Side-chain swaps in a minibinder against TusA

The starting design is a helical minibinder of 80 residues that rests its second and third helices against a largely helical face of the sulfurtransferase TusA from Variovorax. All structures and binding outcomes here are computed, and none has been checked by experiment.

Target sequence: MSDPHAAFLPARPAPTADGVDDSHGPALRIDTRGMHCPQPMLRLRKAIARSAPGRLLVLAVDDPVAFESLADALPALPVQLLGSQRDGACRIYTLLRR

Starting binder sequence: SNNLSESELADLLVKEMEEEASKHIEEKEKEGKKEVVEKLKRFRSGAAASKELLKEMSKEEQEEIYKEMKAILMKIAALQ

Computed backbone of the complex, before any changes:
């Protein structure tokens, strides 16, 4: 499995091909589908605050207003964007807590 | 202001953001900008729904988030 948003579908174990690694425990999932800006940003900030450096975070967003605001905000947060993927109206961000 | 609890400050900041969003909604309705109005309404709803999360944050963090919310609101209001 190389699909970062698999965390929001019924789980099936798969070899990690895209850097998602089950040896670190489960990624912290932040599902904000159906929520409107600024809720995705706030929930991401909360997840960051309760995660240690090295934790993977997987954020799902489907509000187009939030796409730009996240792009603007991510560089100032203690995370590294490992990748993003589009799934219809939804975007899935895979982040590494720094 | 300085005497407000985190809960009271969060309530105040959300109220301020909702009022600002409503002002822009009224303006954009008069201009006939339906898509912008719908985005502003979604933003207002999102701001209202964020109150409990804000209460979990420090006053300093709430003020920082308020600045971010205002920047987002201004970007939405500038859309065509």
């Amino acid at each position: 499995m190389s699909d970062p948003h698999a965390a929001f579908l019924p789980a099936r174990p798969a070899p990690t091909a895209d850097g998602v690694d089950d040896s670190h425990g489960p990624a912290l999932r932040i599902d904000t589908r159906g929520m409107h800006c600024p809720q995705p940003m706030l929930r991401l900030r909360k997840a960051i605050a309760r995660s240690a450096p090295g934790r993977l975070l997987v954020l799902a967003v489907d509000d187009p207003v939030a796409f730009e605001s996240l792009a603007d905000a991510l560089p100032a947060l203690p995370v590294q964007l490992l990748g993003s993927q589009r799934d219809g109206a939804c975007r899935i961000y895979t982040l590494l807590r720094r | 202001s300085n005497n407000l609890s985190e809960s009271e400050l969060a309530d105040l900041l959300v109220k301020e953001m909702e009022e600002e969003a409503s002002k822009h909604i009224e303006e954009k309705e008069k201009e006939g900008k339906k898509e912008v109005v719908e985005k502003l309404k979604r933003f207002r709803s999102g701001a209202a729904a964020s109150k409990e999360l804000l209460k979990e944050m420090s006053k300093e963090e709430q003020e920082e988030i308020y600045k971010e919310m205002k920047a987002i609101l201004m970007k939405i209001a500038a859309l065509q």

The binder's L53, L54, M57 and I65 gather around target L42, while its E56 forms a salt bridge with target K46 and its E64 and E68 pair with target R45. Binder R42, F43 and M69 meet a target loop at H36, C37 and P38, respectively. Binder K39 and I76 lie against target V65, and binder K75 pairs with target D72. Each mutant is compared with the working design, the best so far, and swaps always refer to binder positions.

The first mutant carries I72→R in the third helix, where isoleucine touches target C37 and S69. Predicted binding is about the same, so the starting design stays. The arginine lies along target V65, E68 and S69 and forms salt bridges with target E68 and D72. The cost of drawing charged groups out of water may cancel what these pairs offer.

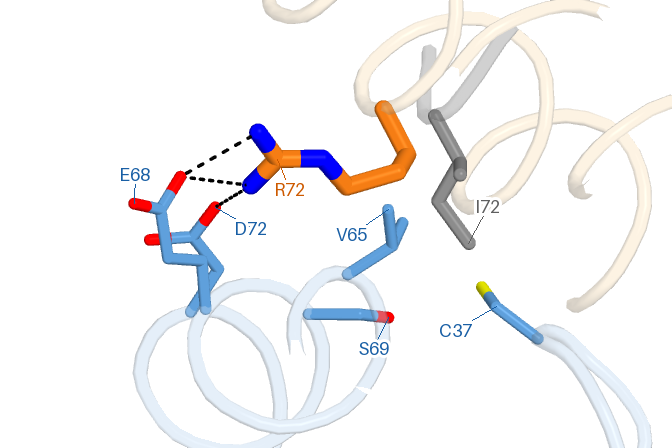
I72→R near target C37, V65, E68, S69 and D72, with the old side chain gray, the new one orange and target residues blue. Here and below, any dashes link polar atoms that lie close in one sampled model; the discussion ignores those that don't recur across predictions.

Next comes M57→F, in the loop between the second and third helices, where methionine rests on target L42. The swap is predicted to boost binding, and F57 enters the working design. Phenylalanine keeps the contact with target L42 and also reaches target R45 and K46. Arginine and lysine have hydrocarbon stems beneath their charged tips, and these probably join the leucine in a surface that suits a broad, flat ring.

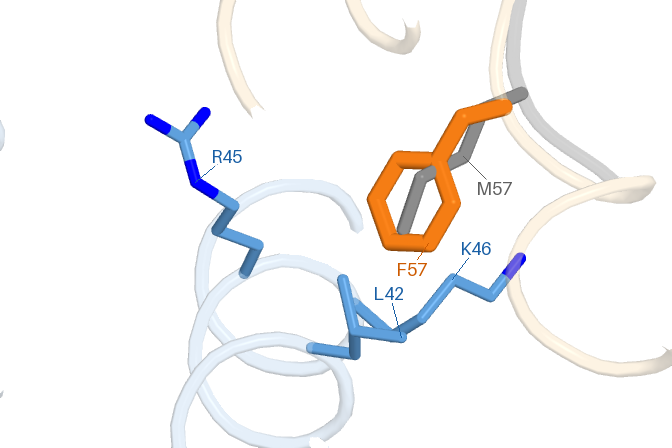
M57→F beside target L42, R45 and K46.

At the end of the second helix, E56→Y replaces a glutamate that lies against target K46 and pairs with its charge. The prediction hardly moves, and E56 stays. Tyrosine only grazes the lysine, and binder F43 loses contact with target C37, which suggests that this salt bridge is not essential.

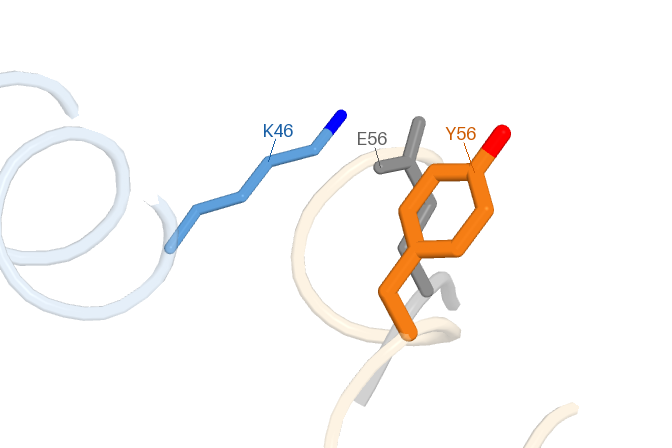
E56→Y beside target K46.

Two second-helix swaps, G46→S and L54→A, come together. The glycine lightly brushes target H36 through Q39, and the leucine now only skims target L42. There is no clear predicted gain or loss, and neither is kept. Serine touches target H36 and hydrogen bonds to the backbone of target H36 and C37, while alanine finds no steady partner. Binder A47 takes over from S50 against target P38, and binder K75 adds a salt bridge to target E68. A small side chain appears to fit at position 46.

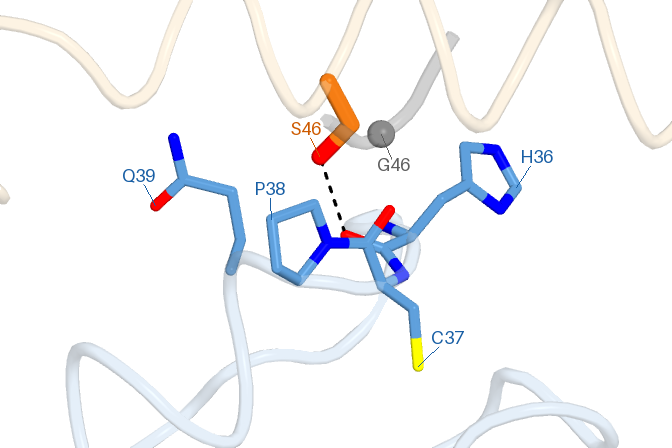
G46→S beside target H36, C37, P38 and Q39.

Another mutant combines R42→V, at a second-helix arginine touching target H36, with F57→I, at the ring spanning target L42, R45 and K46. The result is a predicted loss. Valine still meets target H36, but isoleucine scarcely reaches target L42. The backbone of binder A49 gains a hydrogen bond to target Q39, and binder F43 leaves target C37. Losing the ring is the likely cause, though the valine may share the blame.

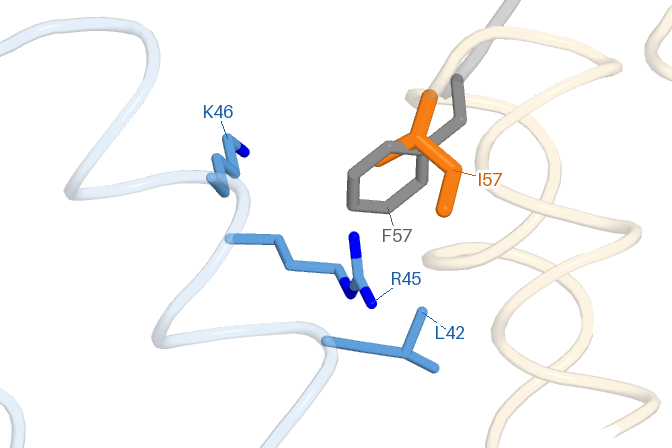
F57→I beside target L42, R45 and K46.

F57→Q alone puts a polar amide in place of the ring lying on target L42, R45 and K46. This is predicted to diminish binding sharply. Glutamine makes no lasting target contact, and binder S50 comes away from target P38. As the only swap, it offers good evidence that nonpolar packing matters here.

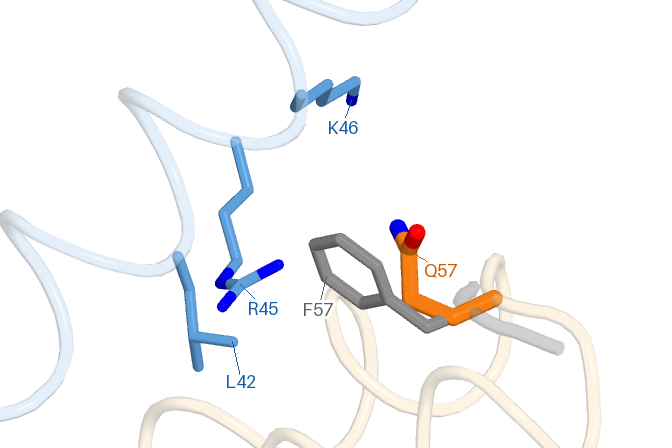
F57→Q with target L42, R45 and K46.

In the second helix, A47→F changes an alanine just within reach of target C37 and P38, while E56→W removes the salt bridge to target K46. Predicted binding holds level, and the pair is set aside. Phenylalanine settles on target P38, tryptophan spreads over target K46, A49 and R50, and binder A49 and S50 gain hydrogen bonds to target Q39. The added contacts do not explain why nothing improves.

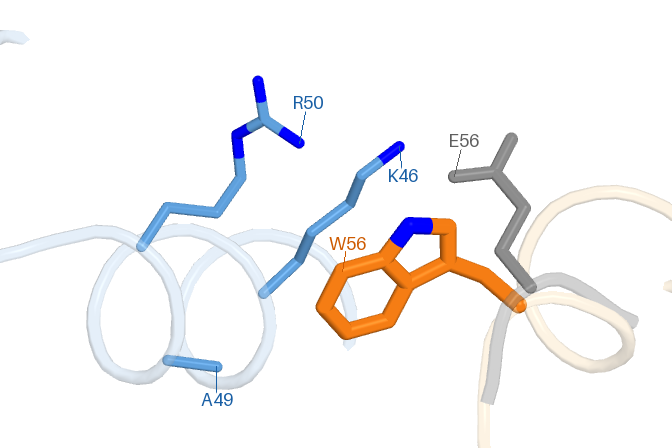
E56→W beside target K46, A49 and R50.

G46→R and F57→E introduce charges at the glycine skirting target H36 through Q39 and at the ring covering target L42, R45 and K46. A large predicted loss follows, and the binder can no longer be placed reliably on the target. Arginine may crowd the target loop, and glutamate may fail as glutamine does, but there are no dependable contacts to test either idea.

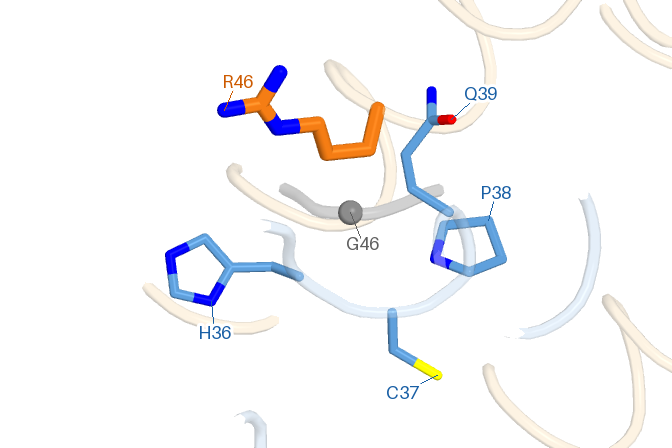
G46→R with target H36, C37, P38 and Q39.

The same glycine, close to target H36 through Q39, takes G46→F, alongside L53→V at a second-helix leucine nestled against target L42 and R43. Together they are predicted to diminish binding greatly. Phenylalanine meets target M35, H36 and Q39, but valine makes only glancing contacts, and binder F57 loses target L42. Contacts around target P38 and Q39 also rearrange. The new ring may wedge the helix away from target L42, the shorter valine may leave a gap, or both.

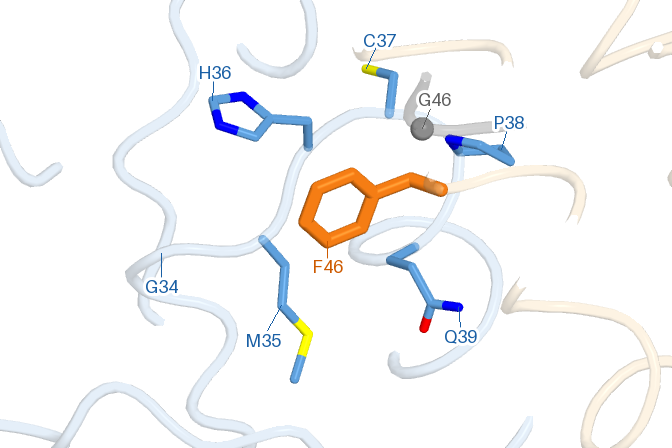
G46→F beside target residues G34 through Q39.

S50→F enlarges a second-helix serine that sits on target P38, and E64→K reverses a third-helix charge paired with target R45. The predicted loss is severe, with no trustworthy arrangement of the complex. A ring may not fit in the serine's space, and lysine could repel the target arginine, but the two effects cannot be separated.

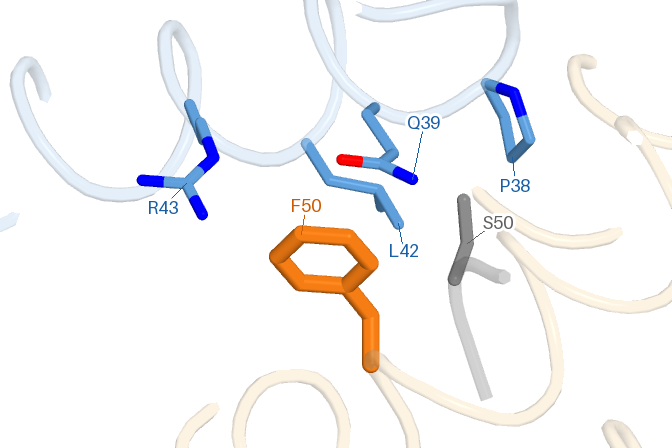
S50→F with target P38, Q39, L42 and R43.

In the third helix, I72→Y replaces the isoleucine against target C37 and S69, and K75→R replaces the lysine paired with target D72. This mutant shows a predicted loss. Tyrosine keeps both contacts, adds target V65 and hydrogen bonds to target D63, while arginine preserves the salt bridge and touches target E68. These contacts leave the decline unexplained.

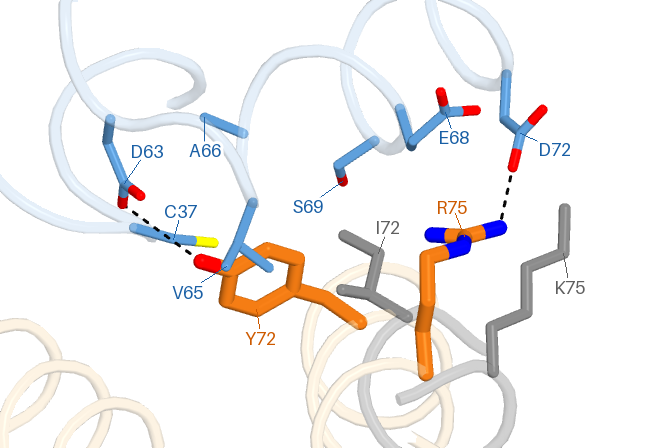
I72→Y and K75→R among target C37, D63, V65, E68, S69 and D72.

F57→Y adds just a hydroxyl to the ring that covers target L42, R45 and K46. It is predicted to diminish binding. Tyrosine hydrogen bonds to the backbone of target L42 and K46 but stays packed only against target R45. Satisfying the hydroxyl plausibly pulls the ring out of its best nonpolar fit.

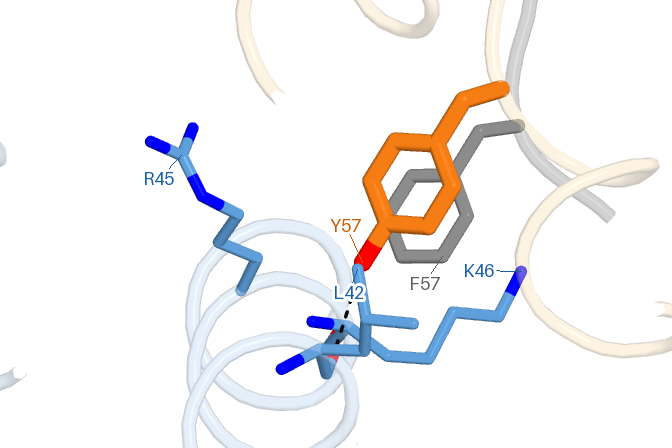
F57→Y beside target L42, R45 and K46.

The next mutant repeats F57→Y at that patch and adds L53→I, where leucine contacts target L42 and R43. Predicted binding is on a par with the working design, which keeps L53 and F57. Tyrosine now lies against target L42, R45 and K46 with its hydrogen bonds intact, isoleucine touches target L42, R43 and K46, and binder I65 loses target R45. The isoleucine seems to compensate for the tyrosine, an example of how a swap's effect can depend on its neighbors.

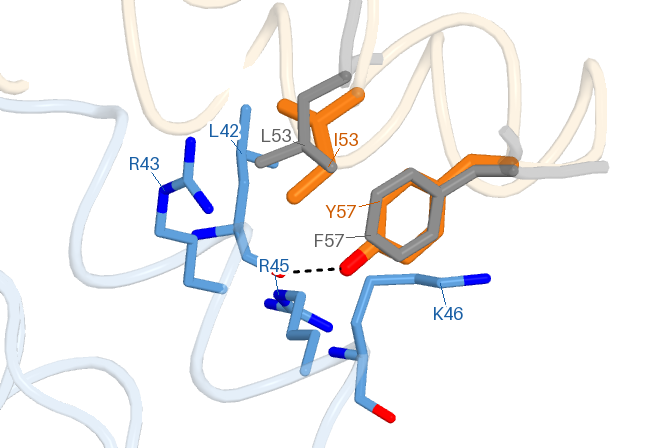
F57→Y and L53→I beside target L42, R43, R45 and K46.

Leucine goes into two places with F57→L and I76→L, replacing the ring on target L42, R45 and K46 and a third-helix isoleucine on target V65. The outcome is a large predicted loss. Binder L57 only brushes target L42, and binder L76 only brushes target V65. Both remain hydrophobic, so shape and reach probably matter at one or both sites.

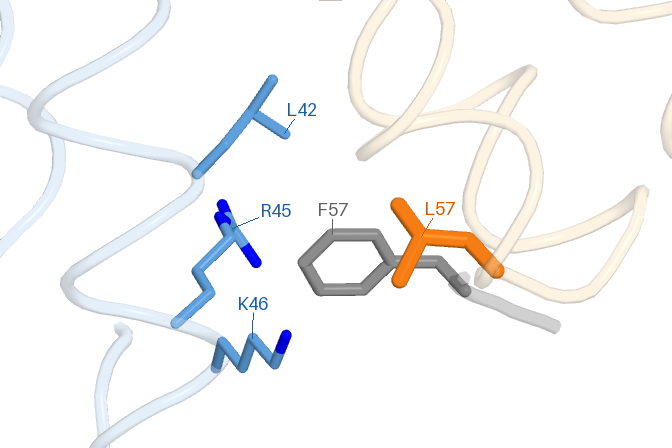
F57→L beside target L42, R45 and K46.

F57→L, again removing the ring from that patch, is then paired with A49→G, at a second-helix alanine in faint contact with target Q39. Predicted binding falls steeply. Leucine hardly reaches target L42, and glycine remains marginal to target Q39, which gains a hydrogen bond from the backbone of binder G46. The swap shared with the previous mutant is the likelier cause, although glycine may also loosen the helix.

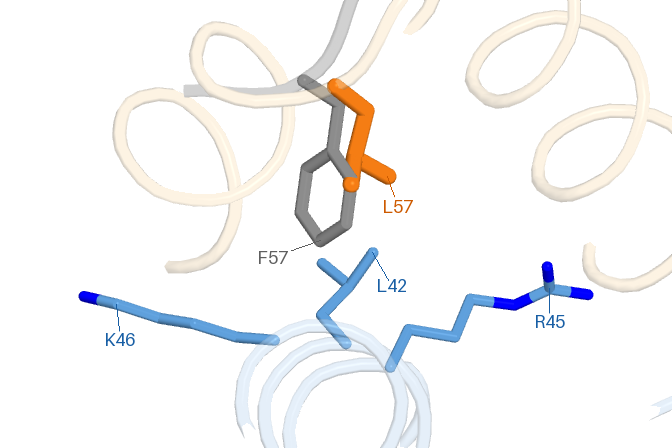
F57→L with target L42, R45 and K46 drawn.

R42→K keeps a positive charge where arginine leans on target H36, and I72→T puts a smaller, more polar residue where isoleucine meets target C37 and S69. The pair brings a predicted gain and joins the working design. Lysine still touches target H36, while threonine only skims target C37, V65 and S69. Elsewhere, binder L53 reaches target K46, and binder K75 forms a salt bridge with target E68. The smaller residues may let the binder settle more favorably, but neither can be credited alone.

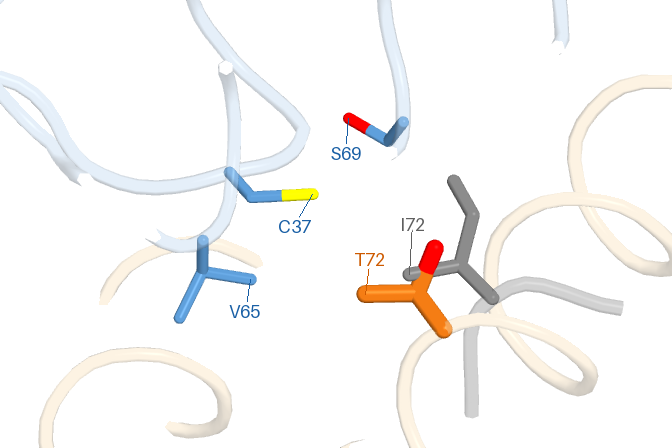
I72→T beside target C37, V65 and S69.

S50→G removes the small side chain resting on target P38. Predicted binding is essentially unchanged, and S50 stays. Glycine makes only light contact with target Q39 and L42, suggesting that the serine's own contact contributes little.

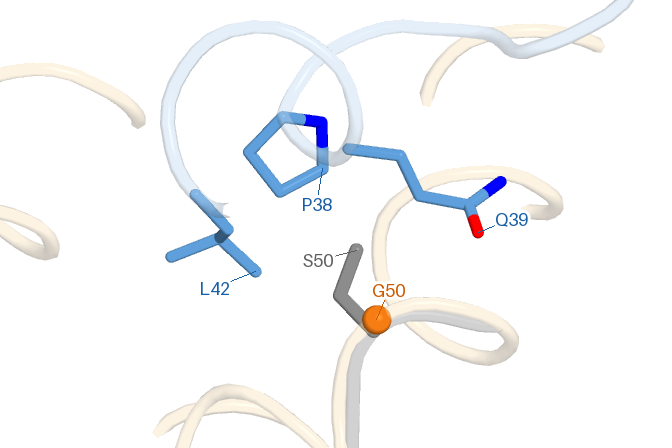
S50→G near target P38, Q39 and L42.

L13→I alters a first-helix residue with no steady target contact, and A47→V enlarges the alanine that grazes target C37 and P38. The combination is predicted to boost binding, and both swaps are kept. Binder I13 stays out of the interface, while valine sits against target P38 as binder S50 leaves it. The salt bridge from binder E64 to target R45 is regained, and that from binder K75 to target E68 is lost. Valine's nonpolar fit against proline is a plausible reason, though I13 could contribute through the binder's fold.

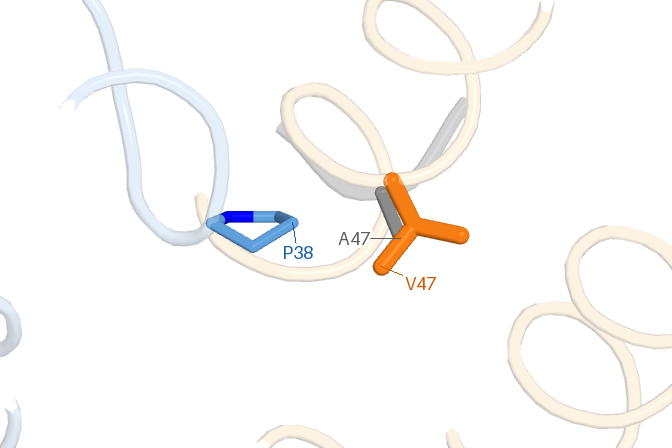
A47→V beside target P38.

This working design is the best overall. It carries L13→I, R42→K, A47→V, M57→F and I72→T, with a confidently modelled interface and a large predicted gain over the start.

Final binder sequence: SNNLSESELADLIVKEMEEEASKHIEEKEKEGKKEVVEKLKKFRSGVAASKELLKEFSKEEQEEIYKEMKATLMKIAALQ

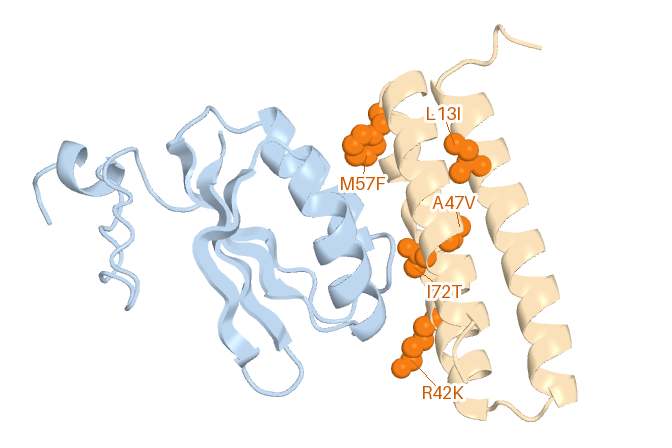
The final complex, with the target pale blue, the binder pale orange and side chains that differ from the start as orange spheres.

The predictions favor, most clearly, a binder that covers target L42 and the stems of target R45 and K46. Phenylalanine at binder position 57 does this best among the single swaps, supported by nonpolar L53 and I65. Tyrosine matches it only alongside I53, and every nonaromatic residue tried there appears in a design with weaker predicted binding.

Along the target loop from H36 to P38, the favored binder has K42, F43, V47 and M69, with small residues at positions 46 and 50. Its acidic E56, E64 and E68 face target K46 and R45, although position 56 tolerates aromatic residues. Binder K75 pairs with target D72, binder K39 and I76 cover target V65, and position 72 can make do with a lightly touching threonine.

The predictions argue against giving up the ring at binder position 57. Less certainly, because the swaps come in pairs, they disfavor bulk at 46 or 50, a shorter side chain at 53 and a positive charge at 64. Extra salt bridges and hydrogen bonds do not reliably bring a predicted gain, and preserving close nonpolar packing around target L42 appears to matter more.